Interviewer: The target is the leucine-rich repeat variant, a bacterial protein, and the binder is a nanobody. Both are numbered sequentially along the chain shown.

Target sequence: MKQVPREYIRVGRPDVTESTLNGFVIDGEDMVRRRIAESERATAEMLEKLAGDHSRAVRKAVAANKSTPLSVLKILARDFDVDVRFSMAENNNLPESVLFILAKDENPYVSARAQAALARKAS

Starting binder, the first incumbent: EVQLVESGGGLVQPGGSLRLSCVGSGRISDLYYVGWYRQAPGQEPEFLARILFNGIINYADSVKGRFTISRDLAKSTVYLQMDYLKPEDTAVYYCNALDDGPDGEAWGQGTQVTVSS

Backbone model:
Amino acid sequence: MKQVPREYIRVGRPDVTESTLNGFVIDGEDMVRRRIAESERATAEMLEKLAGDHSRAVRKAVAANKSTPLSVLKILARDFDVDVRFSMAENNNLPESVLFILAKDENPYVSARAQAALARKAS
Amino acid sequence: EVQLVESGGGLVQPGGSLRLSCVGSGRISDLYYVGWYRQAPGQEPEFLARILFNGIINYADSVKGRFTISRDLAKSTVYLQMDYLKPEDTAVYYCNALDDGPDGEAWGQGTQVTVSS
């Protein structure tokens, strides 16, 4: 419990303000930024900023958020970190246009996984 | 379709500096990102740095603190300032970008950087 910042708990509360969330997008610790990226309360603008986060855990969370704009998902589908791209390829709920990008990935684990995800959607 | 042209490569001594340029055919502010990779012979391409459309910058850990990416929107140019160069930095350096087209990823032809005494 001492290892969890109080801000981590705060950003998960239903009464947190957008202003507070925006502040922690900029100045929060990795765990706090990741929790914002996971939140249903994250705005498109927050997710756009967090798509460029230095932490791959944060970028993975952005890719998994239901509210993430298509343009941001396309950026993340070409992320420089293979772990981000692979985690996306495992997500059957991504738009097909994003899965098609991942299905052409140079990394065979990413491309094979995305092809499998596309096949499951077709059934 | 965006076209990218790199320049600024060359031969430099260890500890030296170079600035690479990447000129885009359109407005680089309209691109999702512009960035730099490098590839040494027999190696896979290595990500170095990128600037996203909203100005956020990512660096690979291997070059953080030595390389600086920047852009000049008026000149449609992205720069990679490389300081404290080492022989291990010897590679072909590629500019790349993503736009919103159907095959939106673009690559330059590459520029050789050689670091040796």
């Amino acid at each position: 419990m001492k290892q969890v910042p109080r801000e981590y708990i705060r950003v998960g509360r239903p009464d947190v303000t957008e202003s507070t969330l925006n502040g922690f997008v900029i100045d929060g610790e990795d765990m706090v930024r990741r929790r914002i990226a996971e939140s249903e309360r994250a705005t498109a603008e927050m997710l756009e900023k967090l798509a460029g986060d230095h932490s791959r855990a944060v970028r993975k969370a952005v890719a998994a958020n239901k509210s993430t704009p298509l343009s941001v998902l396309k950026i993340l589908a070409r992320d420089f970190d293979v772990d981000v791209r692979f985690s996306m390829a495992e997500n059957n709920n991504l738009p097909e246009s994003v899965l098609f990008i991942l299905a052409k990935d140079e990394n065979p684990y990413v491309s094979a996984r995305a092809q499998a995800a596309l096949a499951r959607k077709a059934s | 379709e965006v076209q990218l042209v790199e320049s600024g490569g060359g031969l430099v001594q260890p500890g030296g500096s170079l600035r690479l340029s990447c000129v885009g055919s359109g407005r680089i502010s309209d691109l999702y990102y512009v960035g730099w990779y490098r590839q040494a012979p027999g190696q896979e391409p290595e990500f170095l740095a990128r600037i996203l459309f909203n100005g956020i910058i990512n660096y690979a850990d291997s070059v953080k603190g030595r390389f600086t990416i920047s852009r000049d929107l008026a000149k449609s140019t992205v720069y990679l300032q490389m300081d404290y160069l080492k022989p291990e930095d010897t590679a072909v350096y590629y500019c790349n970008a993503l736009d919103d087209g159907p095959d939106g990823e673009a690559w330059g032809q590459g520029t050789q950087v050689t670091v040796s005494s």

Every structure and outcome discussed here comes from a structure prediction model, not from a laboratory measurement.

Interviewer: The first step is L98K, in CDR3. What does Leu98 do before the edit?

Designer: The binder's Leu98 rests against Ile75 and Arg78 of the target. Replacing it brings a large predicted loss, so the incumbent stays. The model no longer settles on a placement for the binder. A likely reason is charge: lysine puts a positive group beside the target's positive Arg78 and gives up a greasy contact with Ile75.

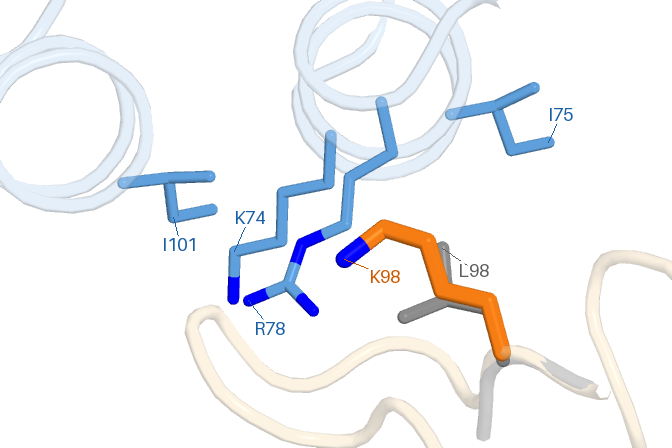
L98K laid onto the earlier design's pose, with the old side chain in gray, the new one in orange and target residues Lys74, Ile75, Arg78 and Ile101 in blue. Throughout, dashed lines are the polar contacts of just the one model drawn; some don't hold up in repeat predictions, and the text doesn't count them.

Interviewer: Next is E105P, also in CDR3. What is at stake there?

Designer: Glu105 on the binder lies against the target's Arg78 and forms a salt bridge with it. The edit is predicted to cost a great deal, and the incumbent is kept. No reliable pose remains. Proline cannot carry the negative charge that pairs with Arg78, and it also stiffens the backbone. Either could be the cause, and this step can't separate them.

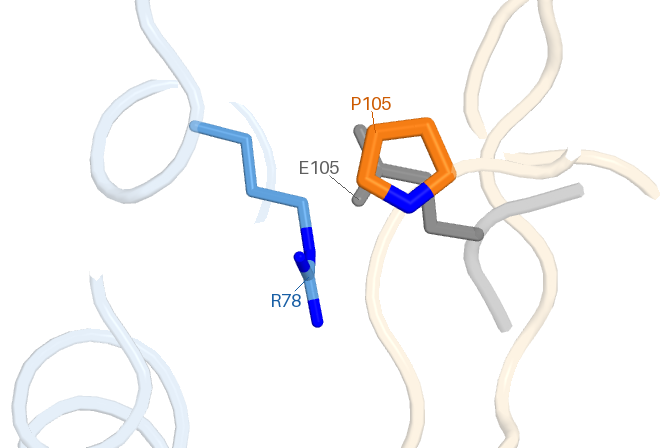
E105P, shown with the target's Arg78.

Interviewer: Then Y33F, in CDR1. That only removes a hydroxyl group. What was the tyrosine touching?

Designer: Tyr33 packs against Ile75 and Arg78 of the target. Taking the hydroxyl away gives a large predicted gain, and the Y33F design becomes the incumbent. Phe33 still packs on Arg78, though its contact with Ile75 is no longer seen. Elsewhere, the binder's Asp100 gains a salt bridge with the target's Lys74, while Leu98 loses Ile75 and Glu105 keeps only its salt bridge to Arg78. The new charge pair may help, but the contacts don't fully account for a gain this size.

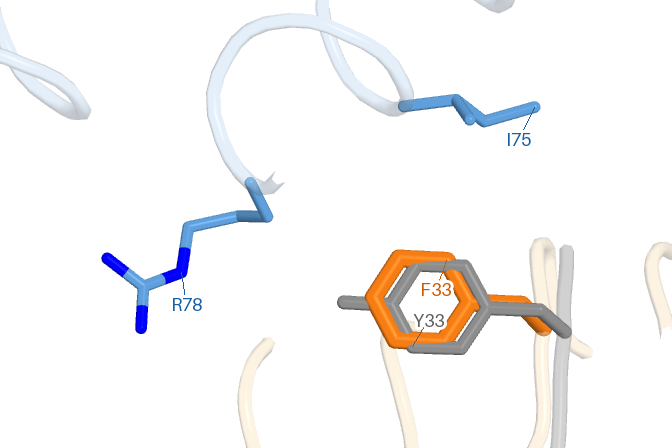
Y33F, shown with target residues Ile75 and Arg78.

Interviewer: From that incumbent, three edits arrive together: F33H + I56V + E105T. What do the old residues contribute?

Designer: Phe33 packs on the target's Arg78, Ile56 in CDR2 packs on Lys49 and Gly52, and Glu105 holds its salt bridge with Arg78. The trio brings a heavy predicted loss, so the incumbent stands. The model finds no dependable placement, leaving no new contacts to read. Histidine is more polar than phenylalanine, valine is smaller than isoleucine, and threonine has no charge. Any of these could hurt, and the step doesn't say which does.

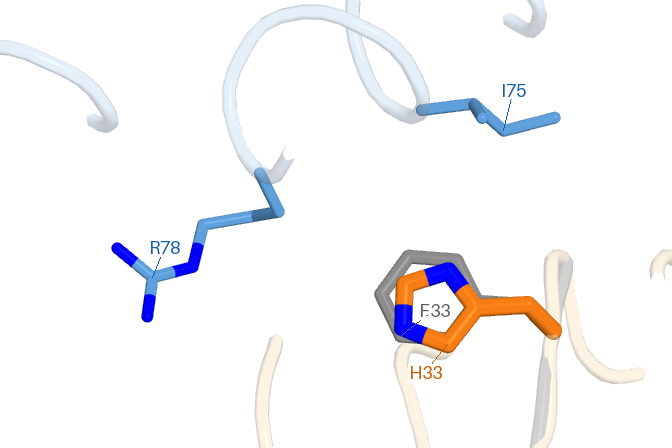
F33H, from the step F33H + I56V + E105T, laid onto the earlier design's pose with target residues Ile75 and Arg78.

Interviewer: Another trio: Y32L + I57L + E105T. What do those three positions do beforehand?

Designer: Tyr32 in CDR1 packs on Ser71, Lys74 and Ile75 of the target. Ile57 in CDR2 has no lasting target contact, and Glu105 still pairs with Arg78. Together the edits give a clear predicted gain, and this design is the new incumbent.

Leu32 now concentrates on Ile75, Leu57 still touches nothing steadily, and Thr105 only grazes Arg78. Around them, Phe33 regains Ile75, Leu98 reaches Lys74, and Asp100 adds a hydrogen bond from its backbone to Lys74. A greasy leucine facing a greasy isoleucine is a sensible match, but the credit belongs to the group. The salt bridge at 105 is evidently dispensable in this company.

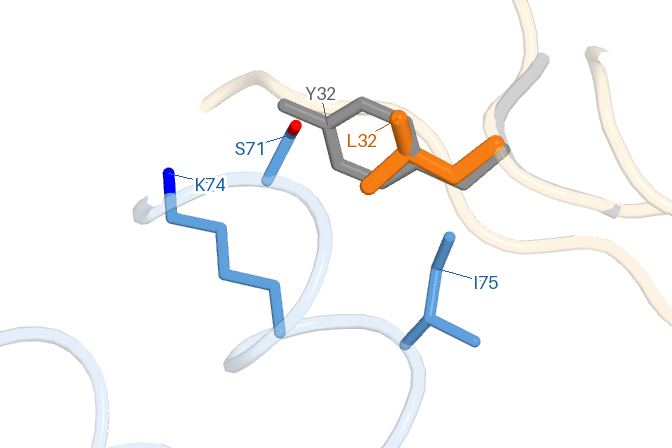
Y32L, from the step Y32L + I57L + E105T, with target residues Ser71, Lys74 and Ile75.

Interviewer: Back to position 33, with F33N. What does the phenylalanine hold now?

Designer: In this incumbent, Phe33 packs on both Ile75 and Arg78 of the target. Asparagine there means a severe predicted loss, and the incumbent is unchanged. The predicted binding arrangement dissolves. Asparagine is polar and has no aromatic ring, so it probably can't replace the broad, greasy surface that phenylalanine offers.

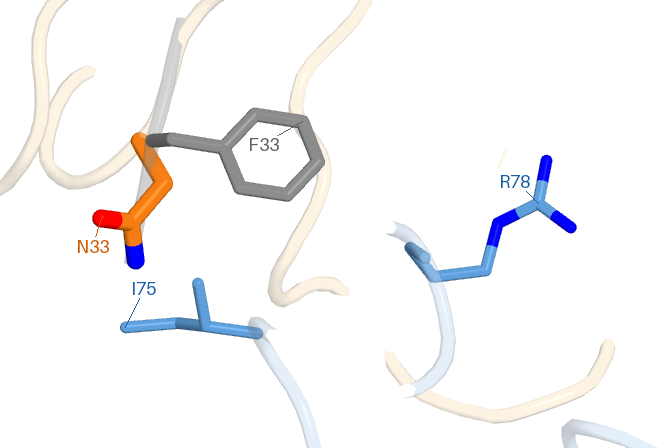
F33N laid onto the earlier design's pose, with target residues Ile75 and Arg78.

Interviewer: L52D moves to CDR2. Is Leu52 much of a contact residue?

Designer: Only lightly: it brushes Ala51, Gly52 and Ile75 of the target. Yet the edit carries a large predicted loss, and the incumbent holds. The model can't place the variant with any confidence. The likely problem is a negative charge set among small and greasy target residues that offer it no partner.

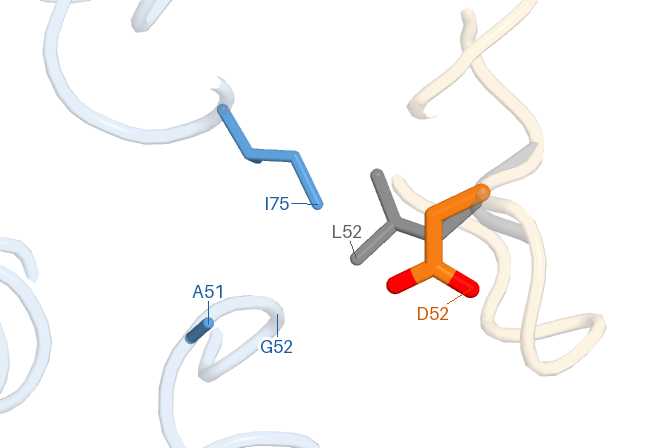
L52D laid onto the earlier design's pose, with target residues Ala51, Gly52 and Ile75.

Interviewer: And L52I at the same spot, which swaps one greasy side chain for another of equal size?

Designer: Leu52 has the same light touch on Ala51, Gly52 and Ile75. The prediction is a loss again, plain rather than large, and the incumbent remains. Ile52 brushes the very same three residues, so the contacts don't explain the drop. The two side chains branch at different points, and a slightly poorer fit is a reasonable guess.

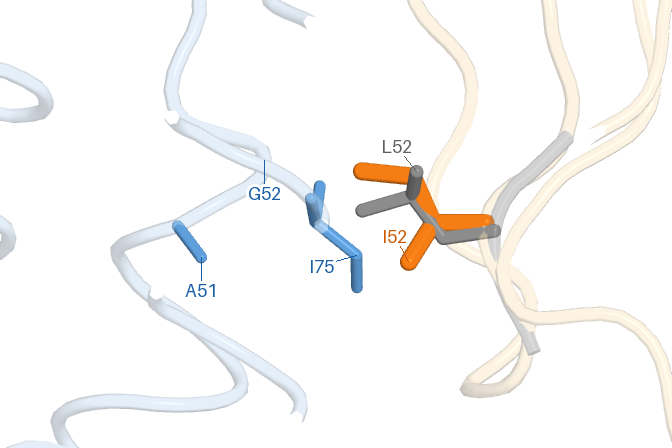
L52I, with target residues Ala51, Gly52 and Ile75.

Interviewer: Now F53L + N58L + D100E, spread over CDR2 and CDR3. What do the originals do?

Designer: Phe53 packs on the target's Glu48 and Ile75. Asn58 hydrogen-bonds to the backbone of Gly52 and packs on Phe80. Asp100 has both a salt bridge and a backbone hydrogen bond to Lys74. The combined edits bring a large predicted loss, and the incumbent stays put.

Leu53 has no lasting contact, Leu58 keeps Phe80 but not the hydrogen bond, and Glu100 keeps only the salt bridge. The binder's Arg50 also trades its salt bridge with Asp79 and its packing on Phe80 for a hydrogen bond to the backbone of Arg78, while Thr105 gains a hydrogen bond to Arg78. Leucine can't make the side-chain hydrogen bond that asparagine does, which may be part of the cost, but the three edits can't be told apart.

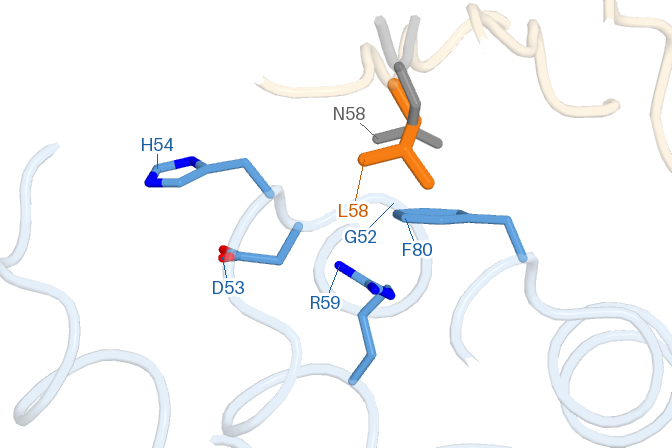
N58L, from the step F53L + N58L + D100E, with target residues Gly52, Asp53, His54, Arg59 and Phe80.

Interviewer: L32I + F53Y + D100E looks gentler, since each replacement resembles the original. What do they start from?

Designer: Leu32 packs on Ile75, Phe53 on Glu48 and Ile75, and Asp100 holds Lys74 in two ways, all on the target. Even so, the predicted loss is large and the incumbent is retained. No trustworthy pose comes back. Small changes of shape, an added hydroxyl and a longer acid all arrive at once, so the cause stays open.

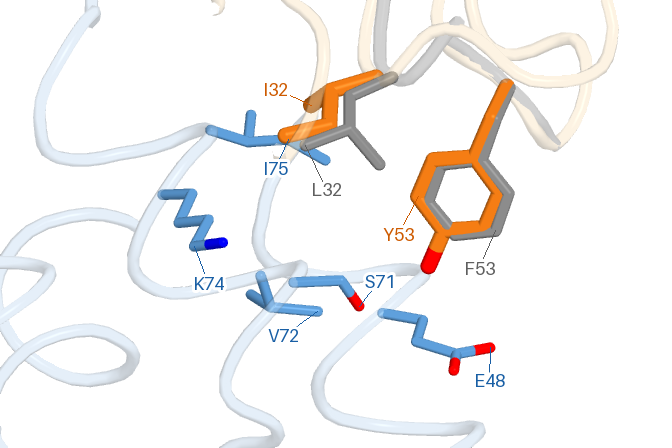
L32I and F53Y, from the step L32I + F53Y + D100E, laid onto the earlier design's pose with target residues Glu48, Ser71, Val72, Lys74 and Ile75.

Interviewer: Then F33L + R50K + I56V. What does Arg50 bring?

Designer: Arg50, in CDR2, forms a salt bridge with the target's Asp79 and packs on Phe80, despite sitting near the like-charged Arg59. Phe33 covers Ile75 and Arg78, and Ile56 covers Lys49 and Gly52. Changing all three is predicted to be far worse, and the incumbent survives. The binder has no stable predicted position. Lysine keeps the positive charge and leucine stays greasy, but leucine has no ring and valine is smaller. Lost packing is plausible, with no single edit to blame.

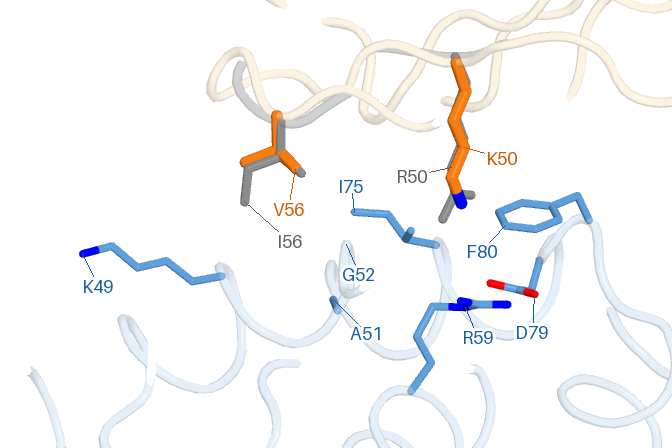
R50K and I56V, from the step F33L + R50K + I56V, laid onto the earlier design's pose with target residues Lys49, Ala51, Gly52, Arg59, Ile75, Asp79 and Phe80.

Interviewer: L52E puts a longer acid at position 52. What is it replacing?

Designer: The same Leu52, lightly touching Ala51, Gly52 and Ile75. A large predicted loss follows, and the incumbent is untouched. Confidence in the binding pose disappears. As with aspartate, a negative charge probably has no welcome beside these uncharged neighbors.

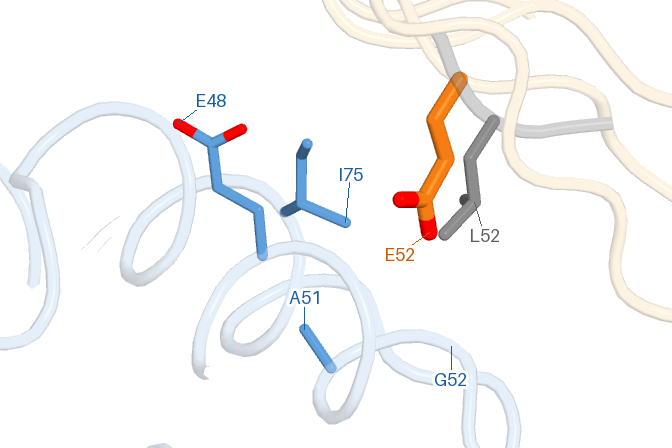
L52E, with target residues Glu48, Ala51, Gly52 and Ile75.

Interviewer: What about R50L + I56T + D103I?

Designer: Arg50 pairs with Asp79 and packs on Phe80, Ile56 packs on Lys49 and Gly52, and Asp103 in CDR3 forms a salt bridge with Lys104 of the target. The trio is predicted to lose badly, so the incumbent carries on. The model offers no firm pose. Two of the edits remove charges that had opposite partners on the target, which would fit the loss, though I56T may contribute too.

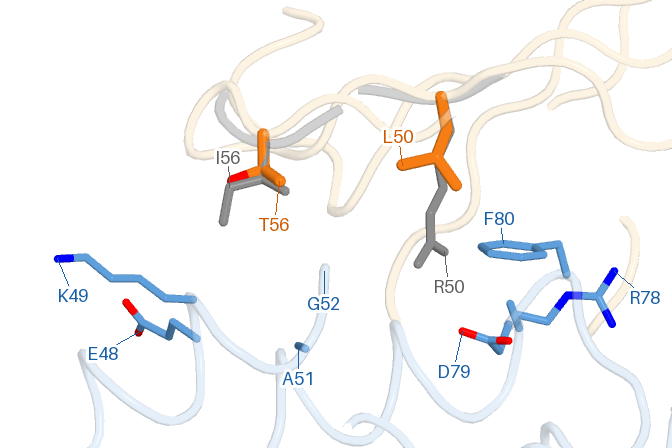
R50L and I56T, from the step R50L + I56T + D103I, laid onto the earlier design's pose with target residues Glu48, Lys49, Ala51, Gly52, Arg78, Asp79 and Phe80.

Interviewer: L32A trims the CDR1 leucine. What does that leave exposed?

Designer: Leu32 packs on the target's Ile75, and alanine keeps little of that side chain. The predicted loss is large, and the incumbent remains. The complex is no longer placed reliably. Alanine is probably too small to cover Ile75.

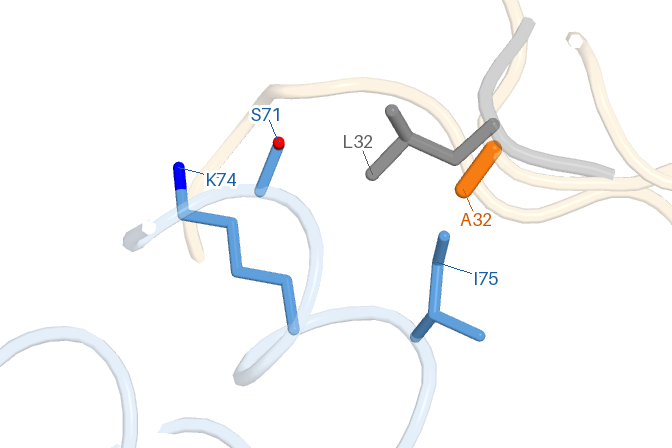
L32A laid onto the earlier design's pose, with target residues Ser71, Lys74 and Ile75.

Interviewer: Next, L52H + N58F + D100Q.

Designer: Leu52 brushes Ala51, Gly52 and Ile75. Asn58 bonds to the backbone of Gly52 and packs on Phe80, and Asp100 holds Lys74. The result is another steep predicted loss, with the incumbent kept. No convincing pose emerges. Glutamine lacks the charge that pairs with Lys74, and phenylalanine lacks asparagine's hydrogen-bonding group. Both are candidates, as is the histidine.

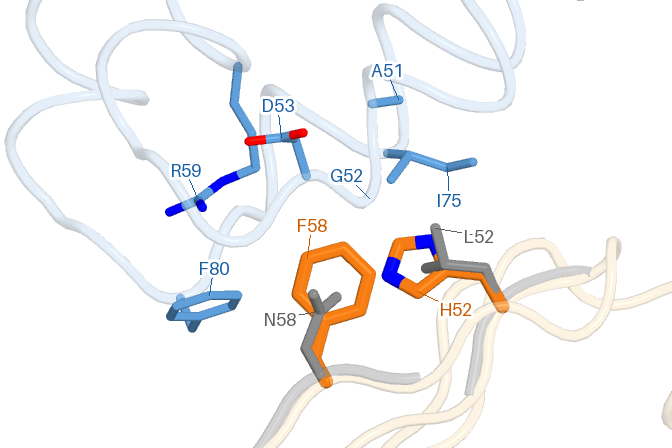
L52H and N58F, from the step L52H + N58F + D100Q, laid onto the earlier design's pose with target residues Ala51, Gly52, Asp53, Arg59, Ile75 and Phe80.

Interviewer: I56V now comes alone. What is Ile56 doing?

Designer: It packs on the target's Lys49 and Gly52. Valine gives a plain predicted loss, and the incumbent stays. Val56 still packs on both residues. The visible change is at Arg50, which drops its salt bridge with Asp79, moves away from Arg59 and hydrogen-bonds to the backbone of Arg78 instead. Losing that charge pair may explain the drop, perhaps because the smaller valine lets the neighborhood shift.

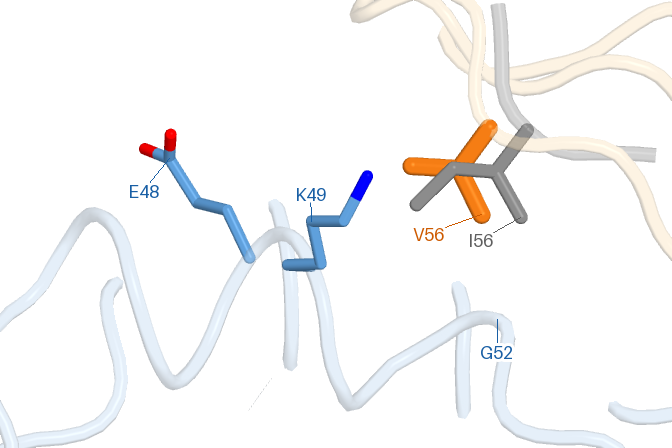
I56V, with target residues Glu48, Lys49 and Gly52.

Interviewer: F33G + R50P + N54H?

Designer: Phe33 packs on Ile75 and Arg78, Arg50 pairs with Asp79 and packs on Phe80, and Asn54 in CDR2 hydrogen-bonds to the backbone of the target's Glu48. The predicted loss is large, and the incumbent stands. The pose is lost. Glycine has no side chain to pack and proline no charge to pair, so a loss is unsurprising, but its shares can't be assigned.

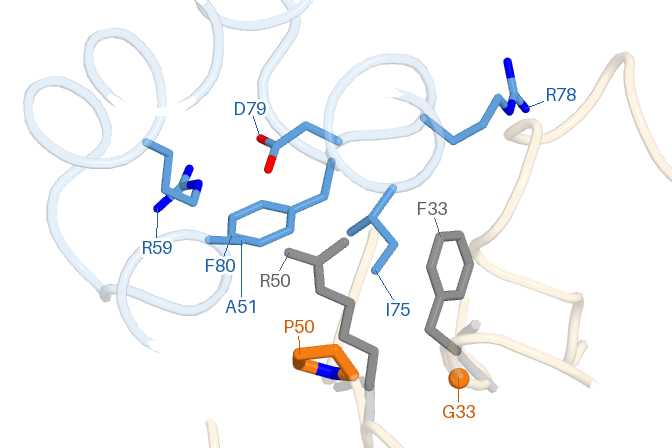
F33G and R50P, from the step F33G + R50P + N54H, laid onto the earlier design's pose with target residues Ala51, Arg59, Ile75, Arg78, Asp79 and Phe80.

Interviewer: L52F keeps position 52 greasy but makes it bigger. What is the starting point?

Designer: Again Leu52 skims Ala51, Gly52 and Ile75. The edit is predicted to be much worse, and the incumbent is kept. The model can't commit to a pose. Phenylalanine is greasy enough, so its bulk is the likelier trouble.

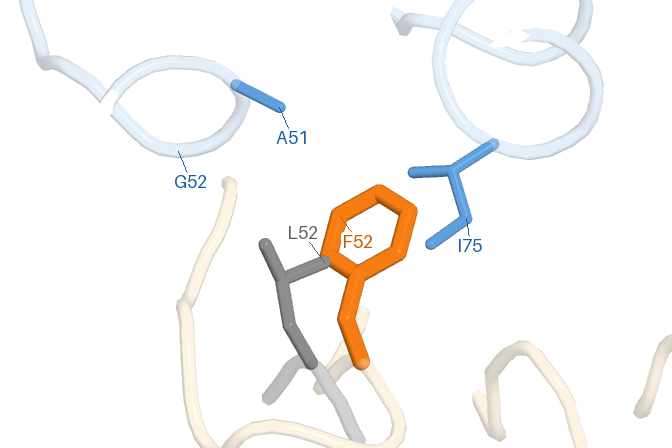
L52F, with target residues Ala51, Gly52 and Ile75.

Interviewer: And L32W, the large aromatic option in CDR1?

Designer: Leu32 packs on the target's Ile75. Tryptophan brings a large predicted loss, and the incumbent is not displaced. There is no confident placement to inspect. Tryptophan is much larger than leucine and may not fit in the space available.

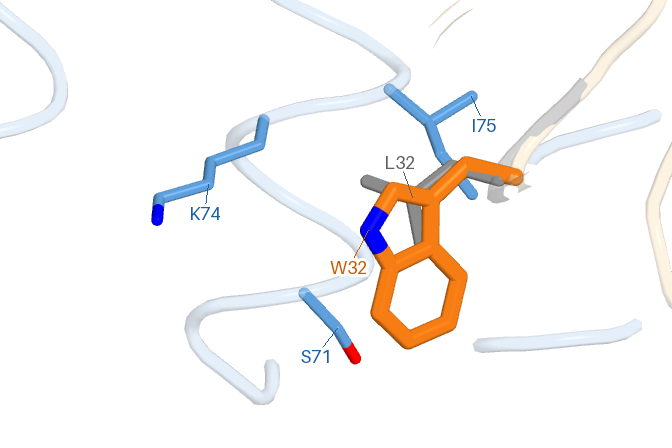
L32W, with target residues Ser71, Lys74 and Ile75.

Interviewer: That was the last step. Which design is the overall best?

Designer: The one from Y32L + I57L + E105T, built on Y33F. Against the starting binder it shows a large predicted gain.

Final binder: EVQLVESGGGLVQPGGSLRLSCVGSGRISDLLFVGWYRQAPGQEPEFLARILFNGILNYADSVKGRFTISRDLAKSTVYLQMDYLKPEDTAVYYCNALDDGPDGTAWGQGTQVTVSS

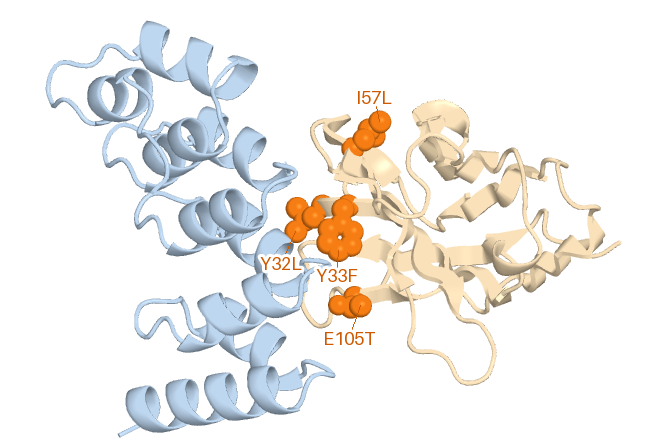
The whole final complex, with the target in pale blue, the binder in pale orange and the side chains that differ from the start as orange spheres.

Interviewer: So what does this target want from a binder?

Designer: The predictions favor a greasy center with polar and charged contacts around it. At the center is the target's Ile75, with Arg78 beside it. Position 33 wants phenylalanine: tyrosine is predicted to be weaker and asparagine fails alone, while histidine, leucine and glycine appear only in losing groups. Position 32 favors leucine, with alanine probably too small and tryptophan too large. Position 98 should not become lysine.

In CDR2, position 52 is strict despite its light contacts. Leucine is favored, isoleucine is somewhat worse, and acids or phenylalanine are much worse. Position 56 prefers isoleucine to valine.

Around that center, the final design pairs Arg50 with Asp79, Asp100 with Lys74, and Asp103 with Lys104, while Asn54 and Asn58 hydrogen-bond to the target's backbone and Phe53 packs on Glu48 and Ile75. Keeping all of these is the cautious choice, but they change only in groups, so their individual worth is unproven. At position 105, threonine is acceptable alongside the other edits, whereas proline is best avoided.

The broad lesson is to match greasy with greasy at Ile75, keep opposite charges paired, and avoid unpaired charge or excess bulk near Ala51 and Gly52. Light contact does not mean freedom to change.